A proline sits in a loop of our target, muconolactone Delta-isomerase from Actinomycetes, and that loop and a neighbouring helix make up most of the site we are looking at. We follow a 64-residue minibinder as a script makes substitutions in it, and we compare each candidate with the incumbent, the best design so far. The structures and binding effects may look plausible, but all are computed and none is measured.

Here is the target: MRFHVRMDVHLPPDLDPQTRDDLITTEKAYSQDLQRAGKWPHIWRIVGEYANFSVLDVESNDELHQILSALPLFPYMKIHVTPLATHPSDVNASP

And here is the starting binder: QYTLEQIDAIAEILARRALGPDLSPRVARRVRAFARRVFRELGGRVDRSFFRRVRAFIRRVAAE

A model of the two together, with the target as the first chain:
Amino acid sequence: MRFHVRMDVHLPPDLDPQTRDDLITTEKAYSQDLQRAGKWPHIWRIVGEYANFSVLDVESNDELHQILSALPLFPYMKIHVTPLATHPSDVNASP
Amino acid sequence: QYTLEQIDAIAEILARRALGPDLSPRVARRVRAFARRVFRELGGRVDRSFFRRVRAFIRRVAAE
Repeated sequence: MRFHVRMDVHLPPDLDPQTRDDLITTEKAYSQDLQRAGKWPHIWRIVGEYANFSVLDVESNDELHQILSALPLFPYMKIHVTPLATHPSDVNASP
Repeated sequence: QYTLEQIDAIAEILARRALGPDLSPRVARRVRAFARRVFRELGGRVDRSFFRRVRAFIRRVAAE
């Protein structure tokens, strides 16, 4: 099942710089592991914002929620989820 | 603020970065359990002390 996910990050300005760097580094590694596993096939920087547009490919709503809620930066994130279906105009959807 | 699921995720990432991607289930369980303990002892904070203590534990496990 595929989901479009927008993640906006709002770190507290008084967050300890070393803690901030550790959380960011851990988040990057977490996302990269899921990308390599095929569960997070796309991630793009939203130009000019500390935010991303992503596509996740998972087996259920519960799996998606578990992945998102376990993100190290989740307490500082606003997340918008749009479920996706196959579009009939997709060249890969046509026999 | 932080959940135990987030603590487990952070602990596993720190362990895999230090010990390699083929982390044994036993070592993973030990690191998760220790990270949860540190989290509770710090009153639910994920701060500099949390990362320092969890990394120090992983180094001790690596030396066994």

At the outset, the binder's N-terminus and first helix lie across that proline, P72, and reach the target's T26, A29, Y30 and D33. Its third helix meets the target between D16 and L23.

We begin in the first helix with I10->R, and predicted binding is much weaker. The isoleucine rests against the target's T26 and P72, whereas the arginine candidate cannot be placed with confidence. A long, charged side chain probably suits this largely nonpolar contact poorly.

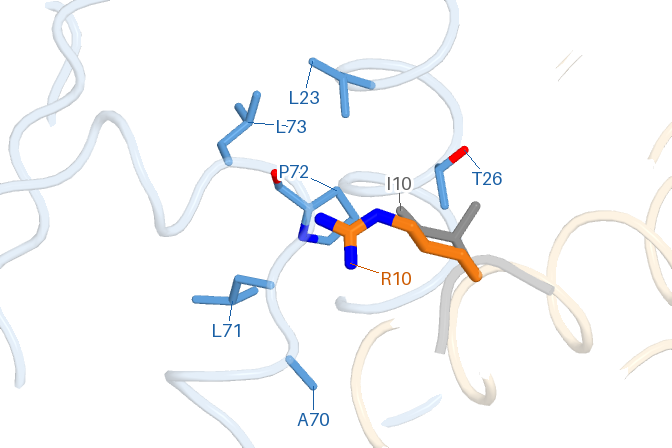
I10->R, with the old side chain in gray, the new one in orange, and target residues including T26 and P72 in blue. These views use one predicted model apiece and draw its polar contacts as dashes; the text follows the consensus of the predictions, so the two can differ.

In the third helix, F51->K is predicted to weaken binding greatly. The phenylalanine lies against the target's D22 and L23. Lysine could in principle pair with that aspartate, but no reliable complex emerges, which suggests that charge cannot replace the ring.

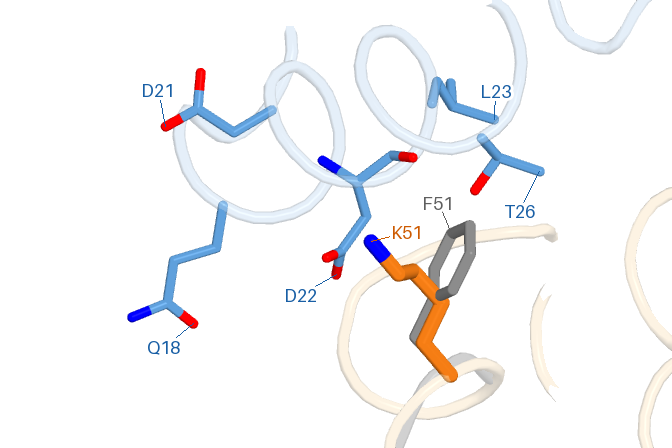
F51->K, laid onto the incumbent's pose, near target residues D22, L23 and T26.

With D47->P, in the loop before that helix, the modelled interaction gets much weaker. The aspartate only grazes the target's T19, so contacts hardly explain why the binder's placement becomes uncertain. Proline may restrict the backbone in a way this loop cannot accommodate.

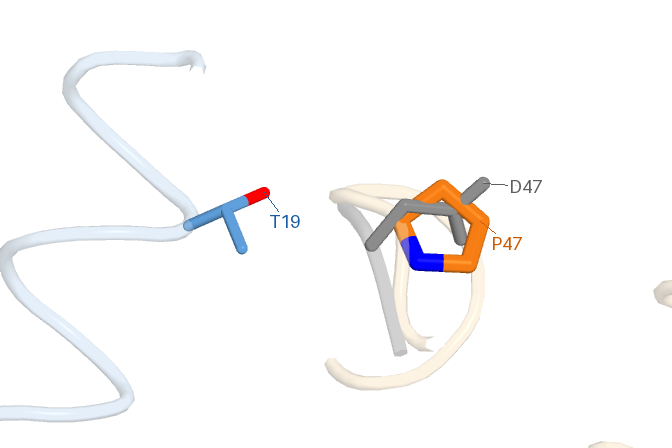
D47->P beside the target's T19.

The next candidate, F51->R, is predicted to bind far worse. The ring's packing against the target's D22 and L23 is given up, and no trustworthy arrangement replaces it. Arginine seems no better a stand-in than lysine.

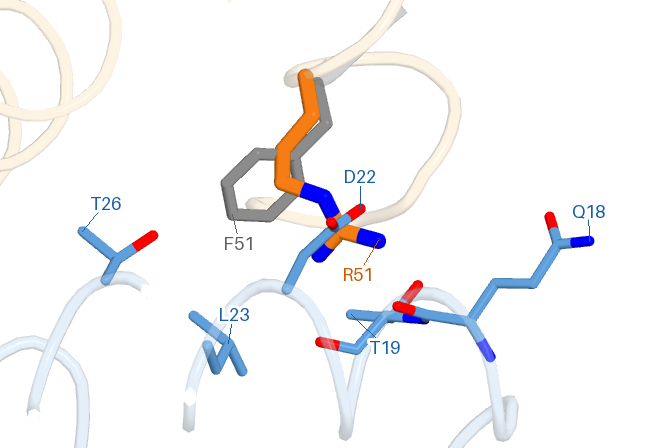
F51->R, superimposed on the incumbent's pose, with target residues T19, D22 and L23.

Near the N-terminus, Y2->F is predicted to strengthen binding. The tyrosine hydrogen-bonds to the backbone of the target's P72 and touches P75. Phenylalanine gives up that bond but nestles among the target's L23, P75 and Y76, and the broader hydrophobic contact probably outweighs the loss. Meanwhile the binder's L14 takes over from I10 against the target's T26. This candidate becomes the incumbent.

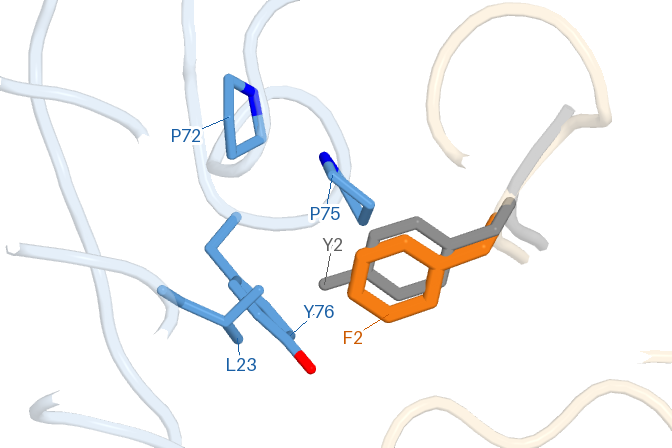
Y2->F among target residues L23, P72, P75 and Y76.

On that background, F51->T makes predicted binding much weaker. Where phenylalanine covers the target's D22 and L23, threonine leaves us without a dependable pose. It is plausibly too small to supply the same surface.

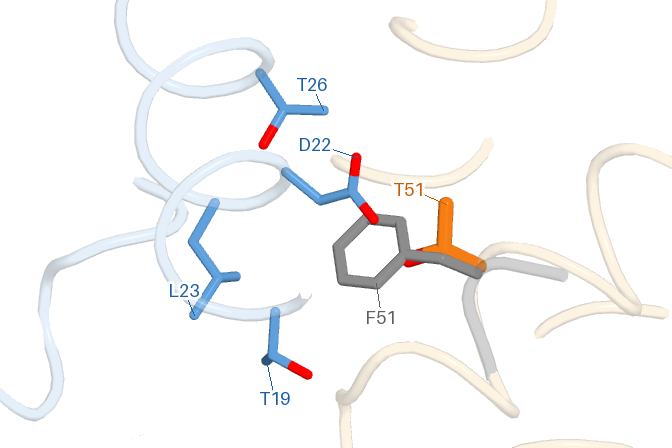
F51->T, laid onto the incumbent's pose, facing target residues D22, L23 and T26.

D47->N leaves predicted binding about the same. Asparagine brushes the target's T19 just as aspartate does, so the negative charge appears dispensable when the shape is preserved. The incumbent keeps D47.

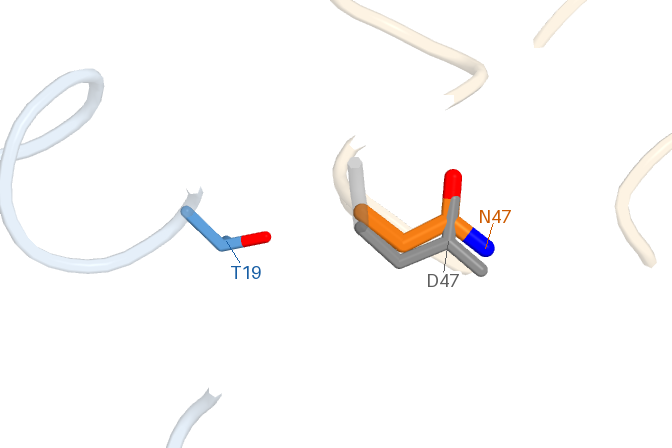
D47->N next to the target's T19.

Back in the first helix, I13->A makes little difference to the modelled interaction. Isoleucine spans the target's T26, A29 and Y30, while alanine reaches only T26. However, the binder's I10 regains the target's T26 and the binder's R17 meets the target's T25, which may compensate. The substitution is not kept.

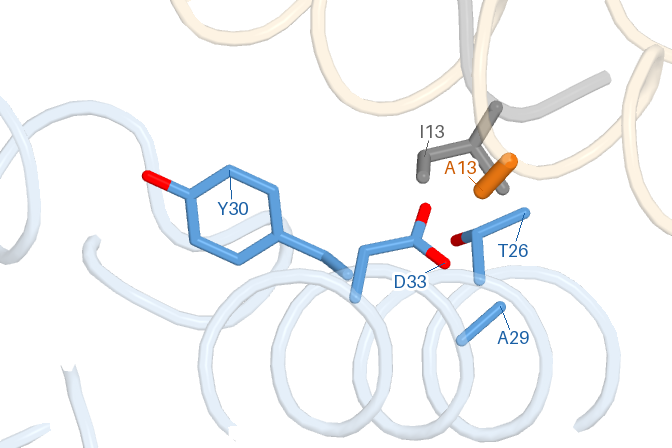
I13->A opposite target residues T26, A29, Y30 and D33.

With F51->I, the candidate is predicted to bind far worse. Isoleucine is hydrophobic, yet once it replaces the ring lying on the target's D22 and L23, the binder has no convincing position. Hydrophobicity alone, it seems, is not enough here.

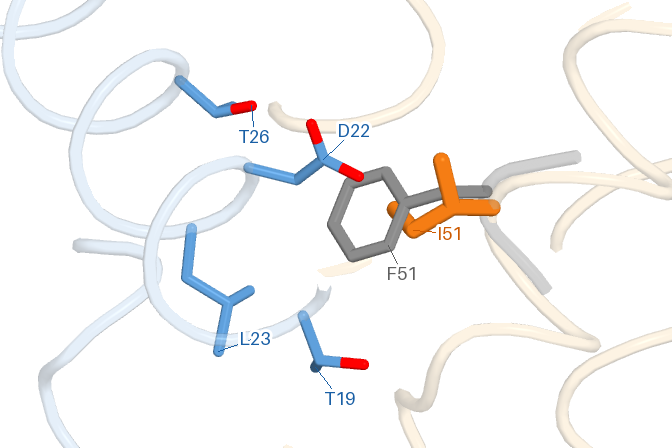
F51->I with target residues T19, D22, L23 and T26.

For I13->M, predicted binding is essentially unchanged. Methionine preserves the contacts with the target's T26, A29 and Y30 and extends to D33. The extra reach brings no evident benefit, so I13 stays.

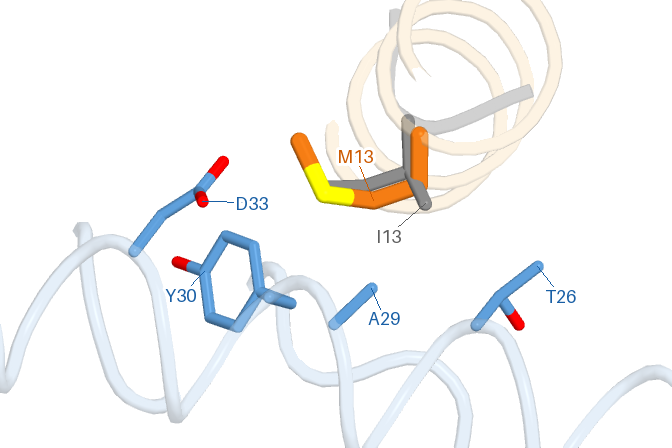
I13->M alongside target residues T26, A29, Y30 and D33.

Now take F51->Y, which is predicted to bind about as well as the incumbent. The ring stays on the target's D22 and trades L23 for T26, to which it also hydrogen-bonds. Set beside lysine, arginine, threonine and isoleucine, this suggests that the position needs a flat aromatic ring. The incumbent retains phenylalanine.

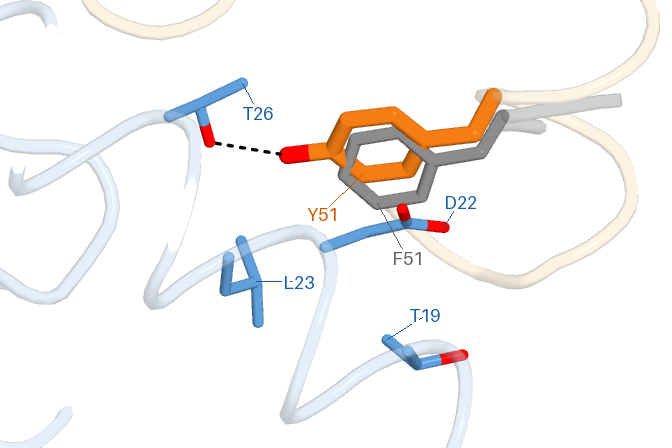
F51->Y near target residues D22, L23 and T26.

With L14->I, the modelled interaction gets weaker. Leucine leans on the target's T26, but isoleucine makes no lasting contact, even though the binder's I10 returns to that threonine. Branching next to the backbone may put the bulk out of the target's reach.

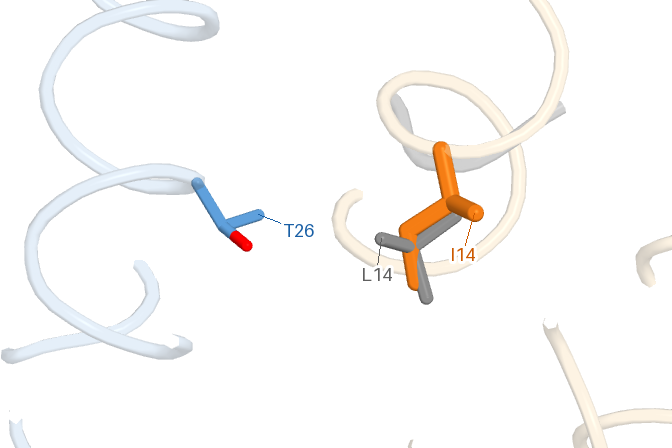
L14->I beside the target's T26.

Q6->Y is predicted to weaken binding sharply. Glutamine fits against the target's A70 and P75 and hydrogen-bonds to the backbone of L71. With tyrosine the binding mode is unresolved, perhaps because a bulky ring cannot fit where the slender amide does.

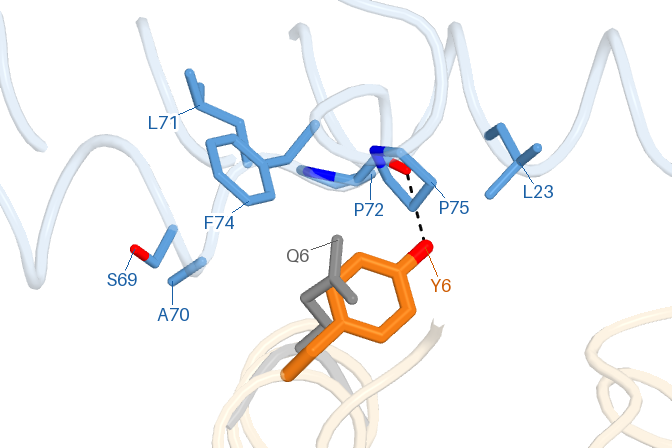
Q6->Y among target residues including A70, L71, P72 and P75.

The candidate carrying L14->T is predicted to bind worse. Threonine only skims the target's T26, and new contacts from the binder's I10 and R17, to the target's T26 and A29 respectively, do not make up the difference. Like isoleucine, threonine branches at its beta carbon, so leucine's reach or its greater preference for helices may be what matters.

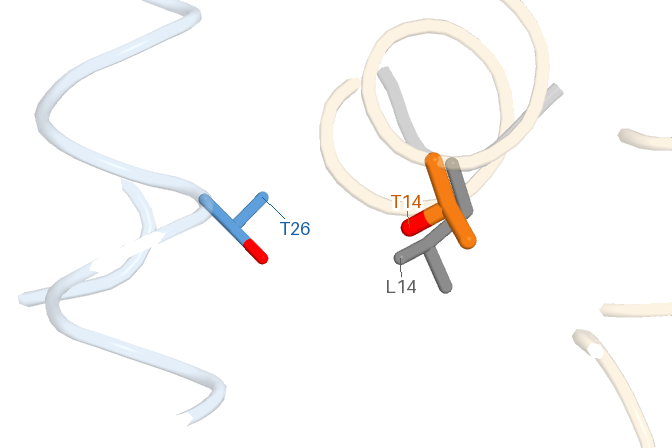
L14->T next to the target's T26.

With E5->Y, in the first helix, predicted binding is much stronger. Glutamate scarcely reaches the target's A70, whereas tyrosine lies against both S69 and A70. Its neighbours adjust too. The binder's Q6 moves its hydrogen bond from the backbone of the target's L71 to that of S69, and its packing from A70 to P72, while the binder's A9 picks up the target's A70. The gain probably comes from covering underused surface, perhaps helped by these shifts. The new incumbent carries F2 and Y5.

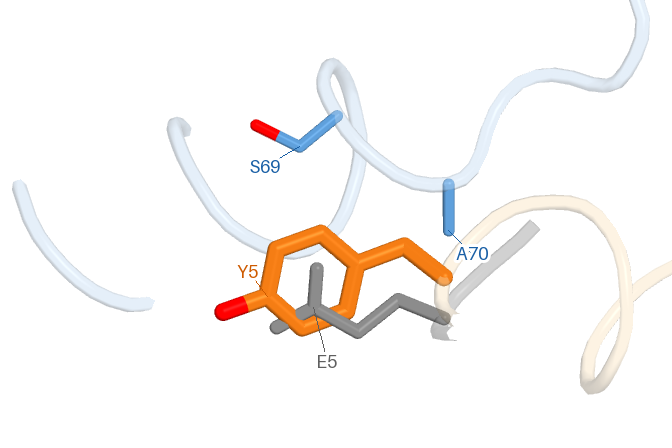
E5->Y with target residues S69 and A70.

D47->H is predicted to weaken binding. Histidine touches the target's T19 as lightly as aspartate does, but the binder's neighbouring R48 loses its hydrogen bond to the target's Q18. Since asparagine is tolerated and proline is not, position 47 may act by shaping the start of the third helix.

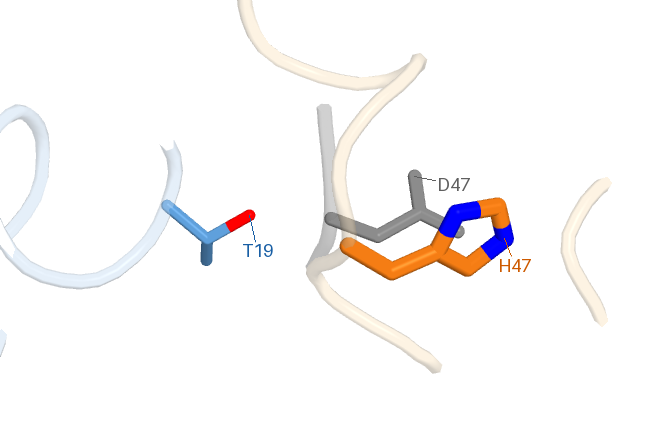
D47->H beside the target's T19.

With A9->T, the modelled interaction gets stronger. Alanine contacts the target's Y30 and A70. Threonine keeps Y30, adds P72 and hydrogen-bonds to the backbone of A70. Having both a methyl and a hydroxyl seems to suit a spot where rings lie beside accessible backbone. T9 joins F2 and Y5 in the incumbent.

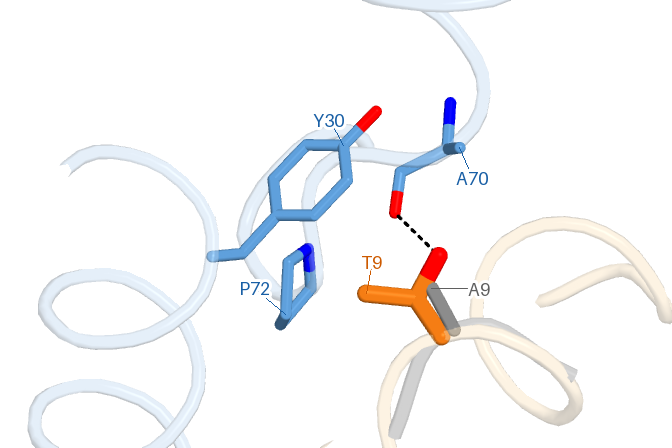
A9->T among target residues Y30, A70 and P72.

For Q6->N, predicted binding is weaker. Glutamine here hydrogen-bonds to the backbone of the target's S69 while resting against P72, F74 and P75. The shorter asparagine bonds to the backbone at both S69 and L71 but loses that packing, and the binder's I10 loses a contact with the target's T26. The added hydrogen bond apparently does not repay the lost surface, and Q6 stays.

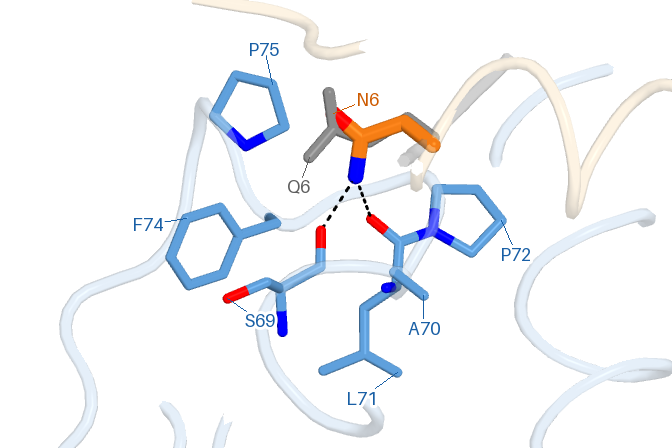
Q6->N with target residues S69, L71, P72, F74 and P75.

The best design overall is therefore Y2->F/E5->Y/A9->T. Its interface is confidently modelled, and it is predicted to bind far better than the starting binder.

Here is its sequence: QFTLYQIDTIAEILARRALGPDLSPRVARRVRAFARRVFRELGGRVDRSFFRRVRAFIRRVAAE

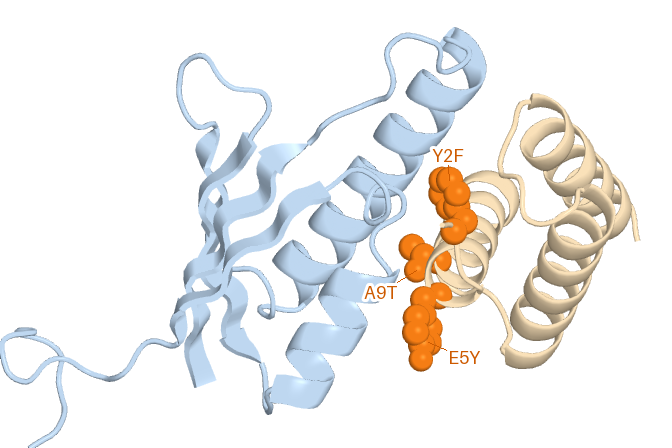
The final complex, with the target in pale blue, the binder in pale orange and the side chains of Y2->F/E5->Y/A9->T as orange spheres.

So what does this target want from a binder? Around its proline loop, the predictions favor close packing combined with hydrogen bonds to the backbone. That means phenylalanine at binder position 2 against the target's L23, P75 and Y76, tyrosine at 5 over the target's S69 and A70, and glutamine at 6 and threonine at 9, which each pack and hydrogen-bond at once.

Along the target's helix, they favor isoleucine at binder position 10, leucine at 14 and an aromatic ring at 51, while 13 accepts smaller or longer nonpolar side chains. The binder's R16, R48 and R55 form modelled salt bridges with the target's D33, D16 and D22, respectively, though no substitution tests their worth.

The predictions argue against arginine at binder position 10, a nonaromatic residue at 51, beta branching at 14, and either a bulky ring or a shorter amide at 6. And at 47, although it hardly meets the target, they favor aspartate or asparagine over proline or histidine.